Scientist: The target is immunity protein Imm1 from Actinokineospora alba, possibly just one domain of it.

Target sequence: MHVLTTTAPFGATLRTTDGGGVASELVVGIHDNRGALYYSDDTGSWYTHGPTPDDHGPVYAEVDFPDHSEIPAADIRAALTEYVHKQARPIGVTWKQDPFAG

Starting nanobody, numbered sequentially rather than by an antibody scheme: EVQLVESGGGLVQAGDSLRLSCTASGRTSEIYIMAWFRQAPGKEREFVSVIRLRRGRTDYADSVRGRFSISADSAKNTVYLQMNSLKPEDTAVYYCAVVSGPVVTRSEYLSRVAHWGQGTQVTVSS

Predicted starting complex, target first:
């Protein structure tokens, strides 16, 4: 994920598929040394949980994340590598459940 | 839970204006993005406009850009769609929606809708 170290804002959706359908989804937003992740599969949806409130809410390349989602870019890069390799929700970051998830 | 109630639809003539309203109630503190969609008879529901409530940023489908304007009144939990220069092809049921989850491309708004309103009919006669 070489482009995730750039200073330009970046947003992307990664997906895994299963039997012709989407099995999981990871949405990344990153800018400079910070960013956020969203993960979903058939069991739920989650955002990364960051330690510090952001009164403007995290937004990267016009991709909105809930308050308290922002984490360091190094953690995002590690999580993306894990996702590509294991095709499952990364365990190296702290997650919070999407408030609208079923 | 969240409930969305649309109002303001009706029958108008081509060239007229109409203003739709959507009021949210219930668990509204987690709402960051609200949108309008529409569905014409025999067609799929399509994106019309979105407002990102935290910073007030807006976007529009190309077919309505420059004619429609979305705005919000946070004190009233209400989002508006001002529709100017209406055309017969704008005839549809208009749905208010809460969008939850991140959106990278405009085509993803539909898949991120968490709650729908019941819809309000707009009919534009020539």
């Amino acid at each position: 994920m070489h482009v995730l170290t750039t200073t330009a804002p970046f947003g992307a959706t990664l997906r895994t598929t299963d039997g012709g359908g989407v099995a999981s989804e990871l949405v990344v937003g990153i800018h400079d040394n910070r960013g956020a992740l969203y993960y979903s599969d058939d069991t739920g949806s989650w955002y990364t949980h960051g330690p510090t409130p952001d009164d403007h809410g995290p937004v990267y390349a016009e991709v909105d994340f809930p308050d308290h989602s922002e984490i360091p870019a190094a953690d995002i890069r590690a999580a993306l590598t894990e996702y590509v390799h294991k095709q499952a929700r990364p365990i190296g970051v702290t997650w919070k459940q999407d408030p609208f998830a079923g | 839970e969240v409930q969305l109630v649309e109002s303001g639809g009706g029958l108008v003539q081509a060239g007229d204006s109409l203003r739709l309203s959507c009021t949210a109630s219930g668990r509204t503190s987690e709402i960051y993005i609200m949108a309008w969609f529409r569905q014409a008879p025999g067609k799929e529901r399509e994106f019309v406009s979105v407002i990102r409530l935290r910073r007030g940023r807006t976007d529009y489908a190309d077919s309505v850009r420059g004619r429609f304007s979305i705005s919000a009144d946070s004190a009233k939990n209400t989002v508006y769609l001002q529709m100017n220069s209406l055309k017969p092809e704008d005839t549809a049921v208009y749905y208010c929606a809460v969008v939850s989850g991140p959106v990278v491309t405009r085509s993803e708004y539909l898949s991120r809708v968490a709650h729908w309103g019941q819809g309000t009919q707009v009919t534009v006669s020539s």

Colleague: All the structures and binding outcomes here are computed, and none is a measurement.

Scientist: Suppose I claim that Val103 to Leu with Ala114 to Phe, both in the nanobody's CDR3, makes a better binder. Do you agree?

Colleague: No, it's predicted to bind worse. In the parent, Val103 only grazes target Glu62 and Val63, while Ala114 rests against target Phe100. The larger side chains may crowd those spots, but the mutant has no reliable pose to check. We keep the starting design.

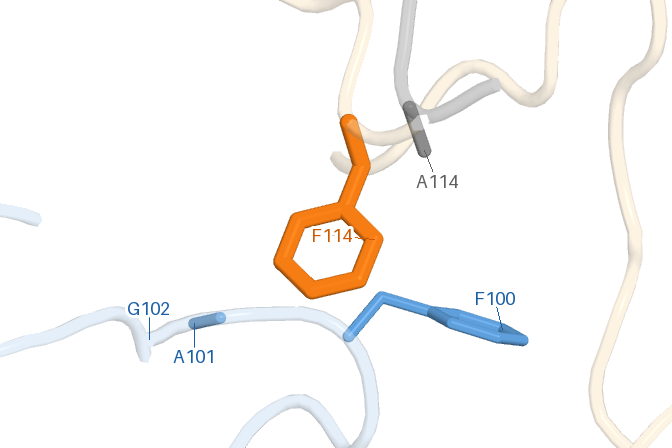
Ala114 to Phe near target Phe100, with the old side chain gray, the new one orange and target residues blue. Dashes in these pictures mark polar contacts in a single prediction; the text counts only contacts that most of the models share.

Scientist: How would you describe the impact of Arg55 to Trp in CDR2 with Ser100 to Tyr in CDR3?

Colleague: Strongly negative, by the prediction. Arg55 hydrogen-bonds to the backbone of target His56 and Gly57 and lies against Val59. The binder's Ser100 hydrogen-bonds to target Asp98 and touches target Phe100. Bulky rings may be unable to reproduce that polar fit, though the mutant's placement is uncertain.

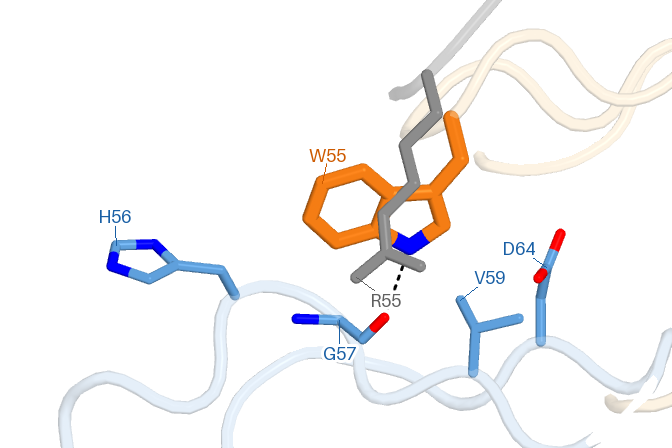
Arg55 to Trp with target His56, Gly57, Val59 and Asp64.

Scientist: What happens to predicted affinity with Arg55 to Phe and Ser100 to Leu?

Colleague: It falls sharply, and no dependable pose emerges. Neither new side chain can make the hydrogen bonds that arginine and serine offer the target. Both mutants at this pair suggest that hydrophobic bulk is a poor trade, without showing which position matters more.

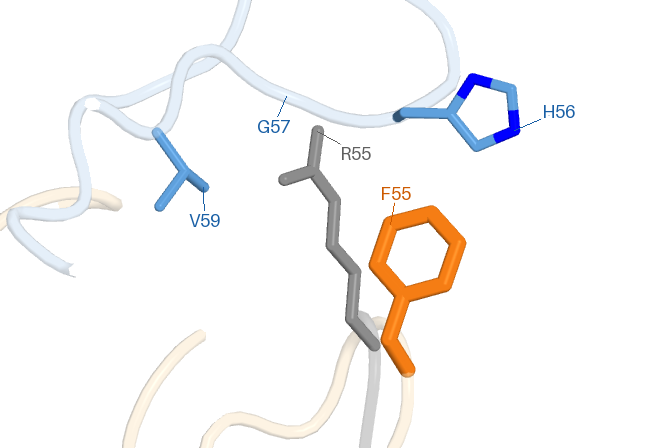
Arg55 to Phe, laid onto the parent's pose, beside target His56, Gly57 and Val59.

Scientist: How does Glu30 to Leu in CDR1, with Val103 to Phe, compare with the parent?

Colleague: It's expected to underperform badly. Glu30 lies against target Pro99 and Phe100, which might seem to suit leucine, while phenylalanine adds bulk where valine hardly meets the target. With no trustworthy model of the complex, the cause stays open.

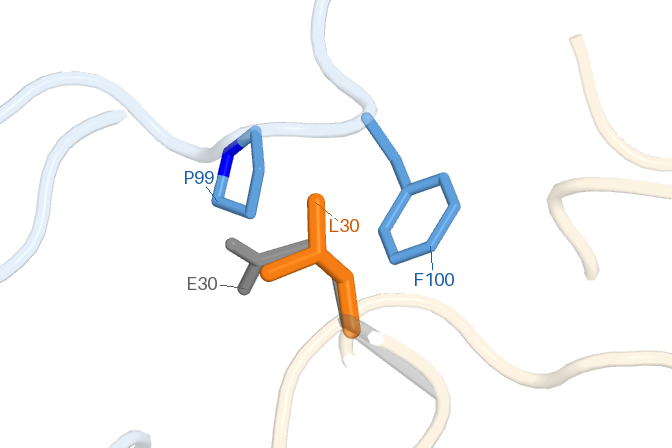
Glu30 to Leu, laid onto the parent's pose, near target Pro99 and Phe100.

Scientist: I propose that Arg106 to Gln with Ser111 to Arg, both in CDR3, improves binding. Agree or disagree?

Colleague: Agree, it's predicted to bind better. Position 106 has no lasting contact before or after. Ser111 has none either, but Arg111 reaches target Glu25, packing against it and forming a salt bridge. That plausibly outweighs the nearby positive charge of target Arg15, although Gln106 may contribute too. This becomes the parent.

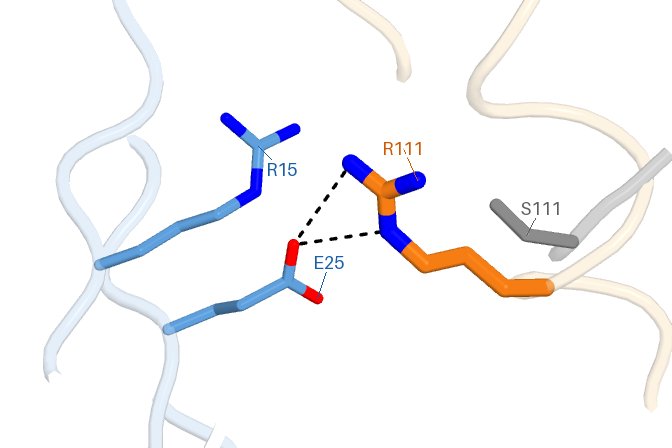
Ser111 to Arg with target Arg15 and Glu25.

Scientist: What is the impact of Tyr32 to Asn in CDR1 with Arg52 to Asn in CDR2?

Colleague: Positive, according to the prediction. Asn32 gives up the tyrosine's packing against target Asp64, Phe65 and Pro66. At 52, a salt bridge to target Asp64 becomes a hydrogen bond. A shorter polar side chain may fit better there, but the contacts don't really explain the gain. Both mutations carry forward.

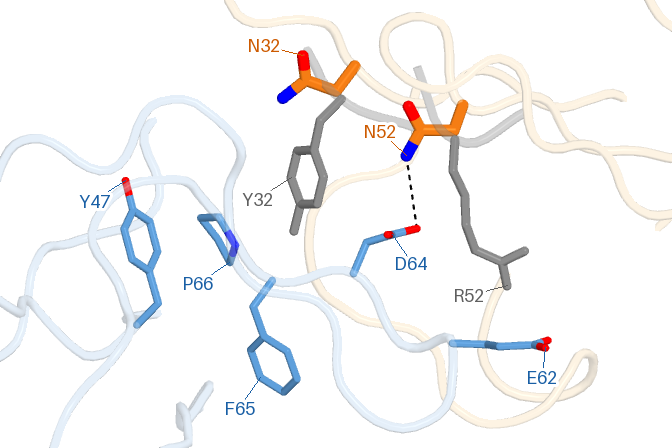
Arg52 to Asn and Tyr32 to Asn near target Glu62, Asp64, Phe65 and Pro66.

Scientist: Describe the change in predicted affinity from Asn52 to Gly with Val104 to Leu in CDR3.

Colleague: It drops steeply, and the binder has no convincing placement. Glycine removes the side chain that hydrogen-bonds to target Asp64. Val104 nestles against target Gly11, Ala12 and Val63, where leucine may be too long. Either could be responsible.

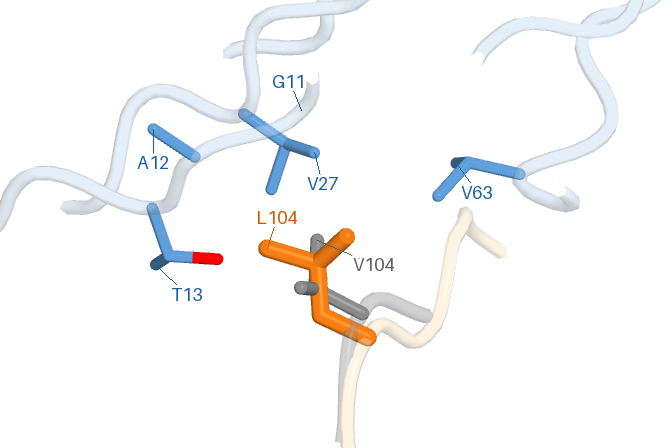
Val104 to Leu near target Gly11, Ala12 and Val63.

Scientist: Evaluate Asn32 to Tyr with Val104 to Leu against the parent.

Colleague: It's predicted to fall far short. Tyr32 only brushes target Asp64 and Pro66, where asparagine had no steady contact. Leu104 meets the same target residues as valine, but the binder's Glu108 and Arg111 lose their packing on target Thr13 and Glu25, respectively. Perhaps leucine nudges that stretch of CDR3 out of position.

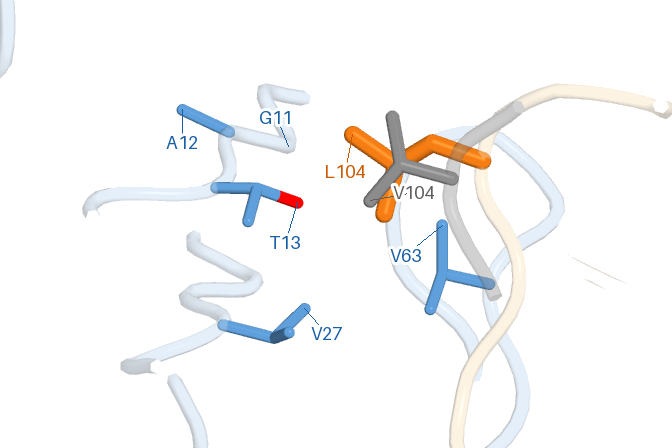
Val104 to Leu among target Gly11, Ala12, Thr13, Val27 and Val63.

Scientist: My claim is that Arg54 to Ile in CDR2, with Val103 to Thr, gives a better binder. Is it?

Colleague: No, predicted binding is much worse, with no settled pose. Isoleucine cannot keep Arg54's salt bridge to target Asp67. Threonine is about the size of Val103, which just skims target Val63, so I suspect the lost charge, though the pair doesn't isolate it.

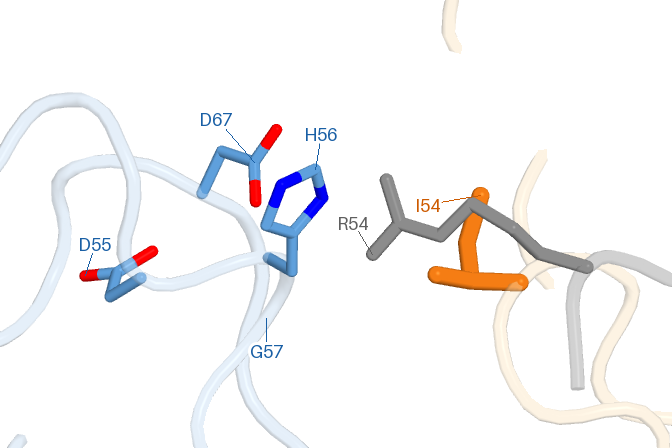
Arg54 to Ile near target Asp55, His56, Gly57 and Asp67.

Scientist: How would you rate the impact of Glu30 to Thr with Arg112 to Phe in CDR3?

Colleague: Very negative, the prediction says. Glu30 leans on target Phe100, while Arg112 forms a salt bridge with target Glu25 and lies against Tyr38. Phenylalanine could offer packing but cannot pair with an acid. That's a possible cause, although the mutant's pose is too uncertain to confirm it.

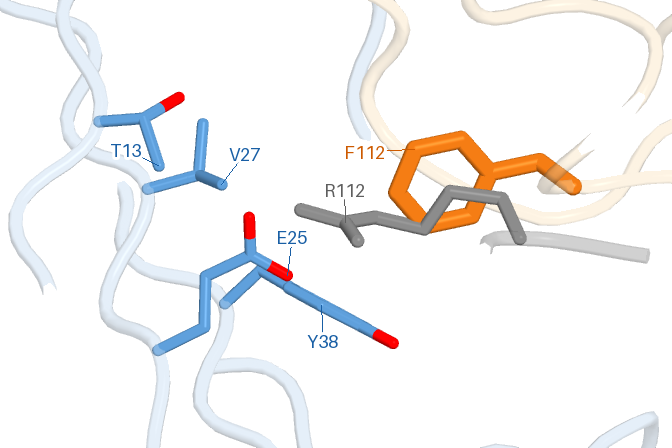
Arg112 to Phe near target Glu25, Val27 and Tyr38.

Scientist: Where does predicted affinity go with Ile31 to Leu in CDR1 and Val104 to Ala?

Colleague: Far down. Leu31 makes fuller contact with target Phe100 than isoleucine does, but Ala104 loses target Gly11 and Ala12 and scarcely reaches Val63. The binder's Glu108 also loses its hydrogen bond and packing with target Thr13, and Arg111 its packing on target Glu25. Alongside the leucine mutants at 104, this suggests the site is sized for valine.

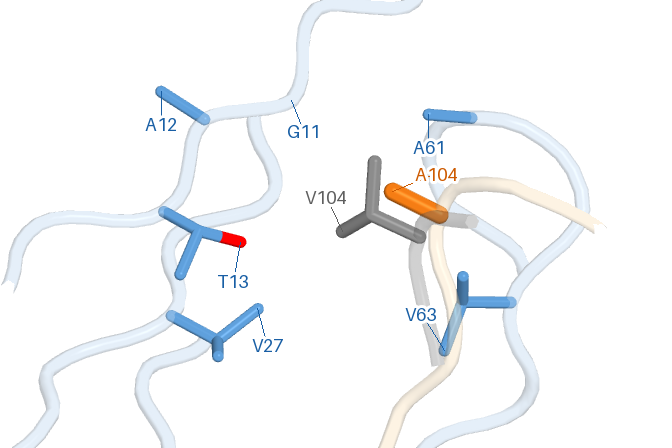
Val104 to Ala near target Gly11, Ala12, Thr13 and Val63.

Scientist: How does Ser100 to Asn with Arg111 to Ser measure up to the parent?

Colleague: It's expected to underperform. Asn100 keeps serine's hydrogen bond to target Asp98 and its contact with target Phe100. Ser111 escapes the like charge of target Arg15 but gives up the salt bridge to Glu25. That loss is the likelier cause, and it fits the earlier gain when Arg111 arrived.

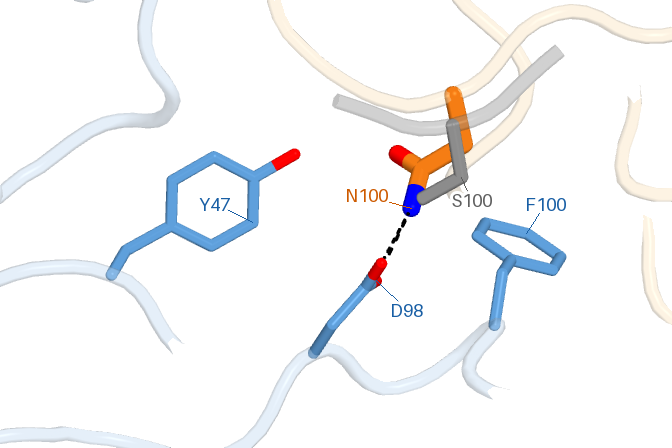
Ser100 to Asn with target Tyr47, Asp98 and Phe100.

Scientist: Say I claim that Asn32 to Tyr with Thr105 to Leu in CDR3 binds better. Would you agree?

Colleague: Yes, it's predicted to bind better, and it becomes the parent. Tyr32 again covers target Asp64, Phe65 and Pro66, while position 105 has no steady contact as either residue. The binder's Glu30 gains a salt bridge to target Lys96, Ile33 meets target Asp64, and Asn52 takes over from Arg55 in bonding to the target's Gly57 backbone. In exchange, Val104 loses target Gly11, and Glu108 its hydrogen bond to target Thr13. Tyr32 also appears in a much weaker predicted mutant, with Leu104, so its value may depend on context, or Leu105 may help indirectly.

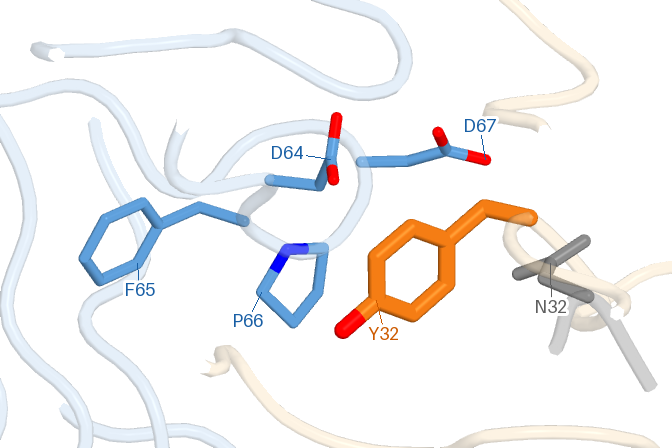
Asn32 to Tyr beside target Asp64, Phe65 and Pro66.

Scientist: What impact do Tyr32 to Glu and Ile33 to Thr, both in CDR1, have?

Colleague: A heavily negative one, as modelled. Glu32 keeps only a glancing contact with target Pro66, and Thr33 lets go of target Asp64. The binder's Glu30 loses its salt bridge too, although Arg55 gains one with target Asp64. Shedding packing while adding negative charge near an acidic loop probably hurts.

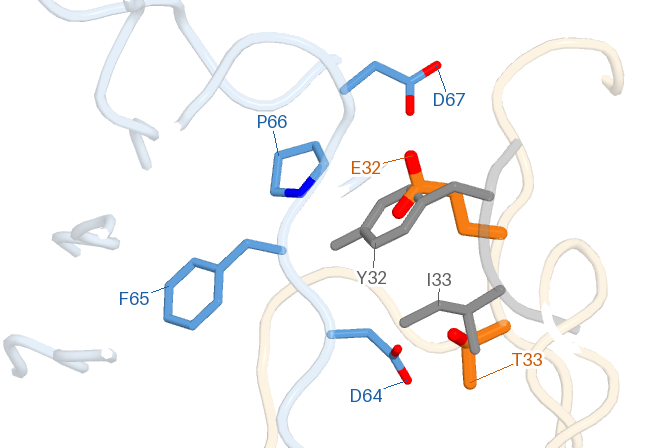
Tyr32 to Glu and Ile33 to Thr near target Asp64, Phe65, Pro66 and Asp67.

Scientist: How does predicted affinity respond to Tyr32 to Asn with Val103 to Phe?

Colleague: It falls a long way. Asn32 and the backbone of Phe103 both hydrogen-bond to target Asp64, but the tyrosine's packing is gone, as are the contacts recently gained by the binder's Glu30, Ile33 and Asn52. An earlier parent accommodates Asn32, whereas both mutants with Phe103 fare badly, so I lean toward the phenylalanine as the cause.

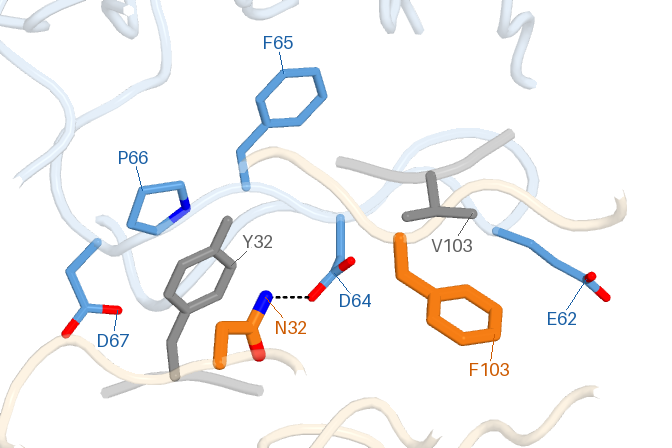
Tyr32 to Asn and Val103 to Phe near target Glu62, Asp64, Phe65 and Pro66.

Scientist: Weigh Ile31 to Val with Asn52 to Met against the parent.

Colleague: The prediction puts it behind. Val31 still touches target Phe100. Met52 still lies against target Asp64 but lacks asparagine's hydrogen bonds to that residue and to the target's Gly57 backbone. The site seems to prefer a polar group to packing alone.

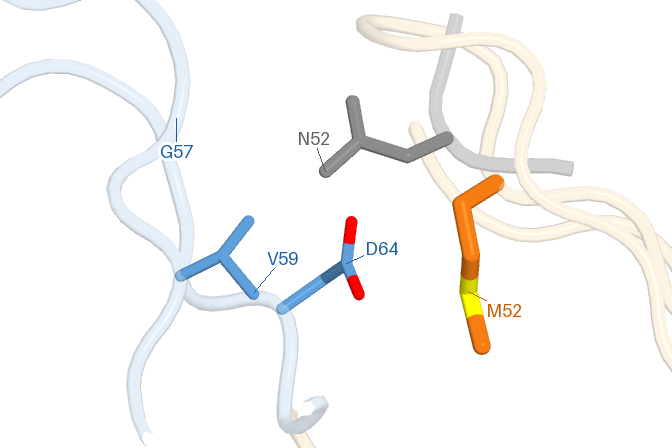
Asn52 to Met with target Gly57, Val59 and Asp64.

Scientist: Here's a claim: Ile31 to Val with Tyr109 to Thr in CDR3 improves on the parent. Agree or disagree?

Colleague: Disagree; it's predicted to bind far worse. Val31 retains target Phe100, and Thr109 loses only a faint touch on target Asp64. However, the binder's Tyr32 and Ile33 also come off target Asp64, and its Glu108 nears the like-charged target Glu25. Tyr109 might support the loop's shape, since its direct contact explains little.

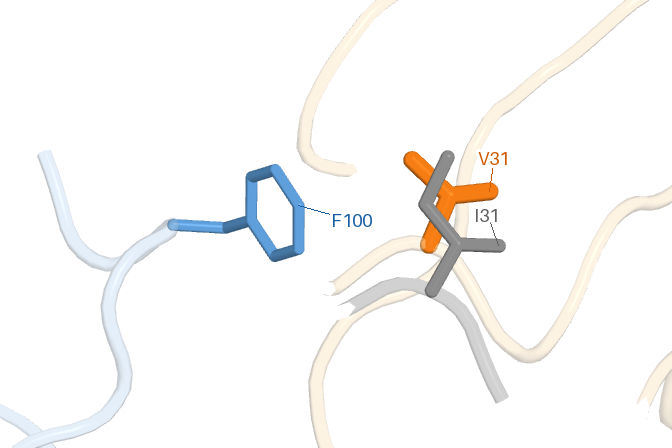
Ile31 to Val beside target Phe100.

Scientist: How would you describe the impact of Arg57 to His in CDR2 with Ala114 to Ile?

Colleague: Strongly negative in the prediction. Arg57 lies along target Glu62, bonds to its backbone and forms a salt bridge with target Asp64. The shorter, mostly neutral histidine keeps none of that. Ile114 still meets target Phe100, but the binder's Ile31 no longer does, and Glu30 loses target Lys96 and Pro99. Lost charge and crowding may both contribute.

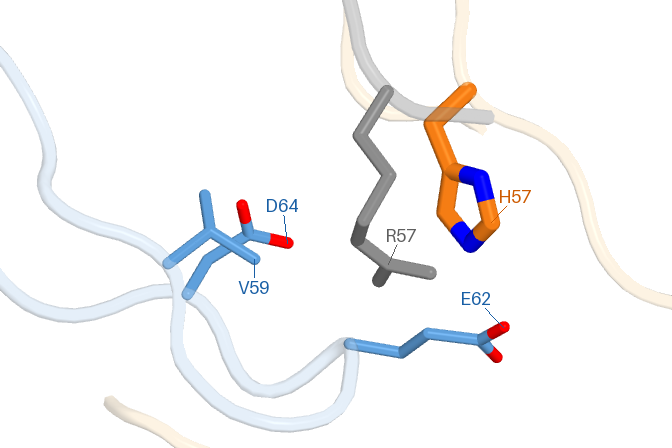
Arg57 to His near target Val59, Glu62 and Asp64.

Scientist: Describe the change in predicted affinity from Pro102 to Phe with Val103 to Phe, both in CDR3.

Colleague: It plunges, leaving no credible pose. Pro102 sits against target Val27, Tyr38 and Phe65, while Val103 makes only light contact with target Glu62 and Val63. Adjacent large rings may overfill the site, and losing proline could loosen the loop. The parent stays.

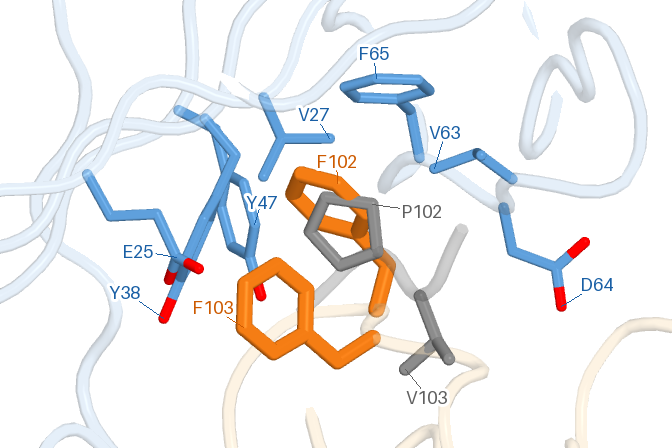
Pro102 to Phe and Val103 to Phe near target Val27, Tyr38, Val63 and Phe65.

Scientist: Which design comes out best overall?

Colleague: The one carrying Arg52 to Asn, Thr105 to Leu, Arg106 to Gln and Ser111 to Arg, with Tyr32 restored. It's predicted to bind far better than the start, with a confidently modelled interface.

Its sequence: EVQLVESGGGLVQAGDSLRLSCTASGRTSEIYIMAWFRQAPGKEREFVSVINLRRGRTDYADSVRGRFSISADSAKNTVYLQMNSLKPEDTAVYYCAVVSGPVVLQSEYLRRVAHWGQGTQVTVSS

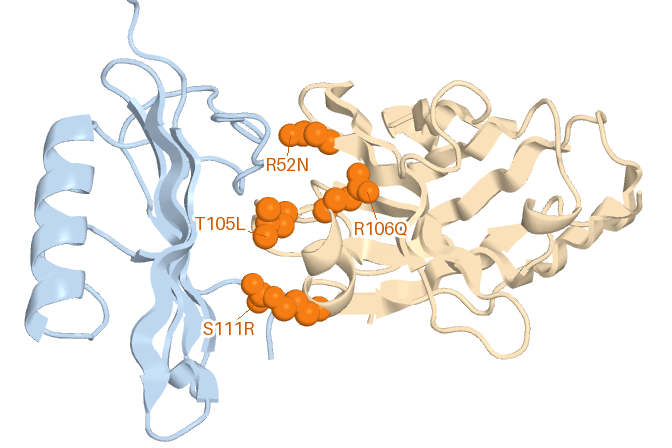
The final complex, with the target pale blue, the binder pale orange and side chains that differ from the start as orange spheres.

Scientist: So what does this target want from a binder?

Colleague: The predictions favor positive charge facing its acids: binder Arg54 at target Asp67, Arg57 at Asp64, and Arg111 and Arg112 at Glu25. Binder Glu30 and Glu108 answer target Lys96 and Arg15. Hydrogen bonds come from binder Asn52 to target Gly57 and Asp64, Arg55 to the target's His56 backbone, and Ser100 to target Asp98.

They also favor closely fitted packing: binder Pro102 against target Val27, Tyr38 and Phe65, Val104 against target Ala12, and, in this design, Tyr32 and Ile33 along the target's Asp64 loop. Binder Ile31, Ala114 and His115 gather around target Phe100.

They argue against enlarging binder positions 100, 102, 103 or 114, resizing Val104, removing Tyr109, or trading the interface arginines and Asn52 for side chains that cannot make their polar contacts. Because the mutations come in pairs, each single-position preference remains an inference.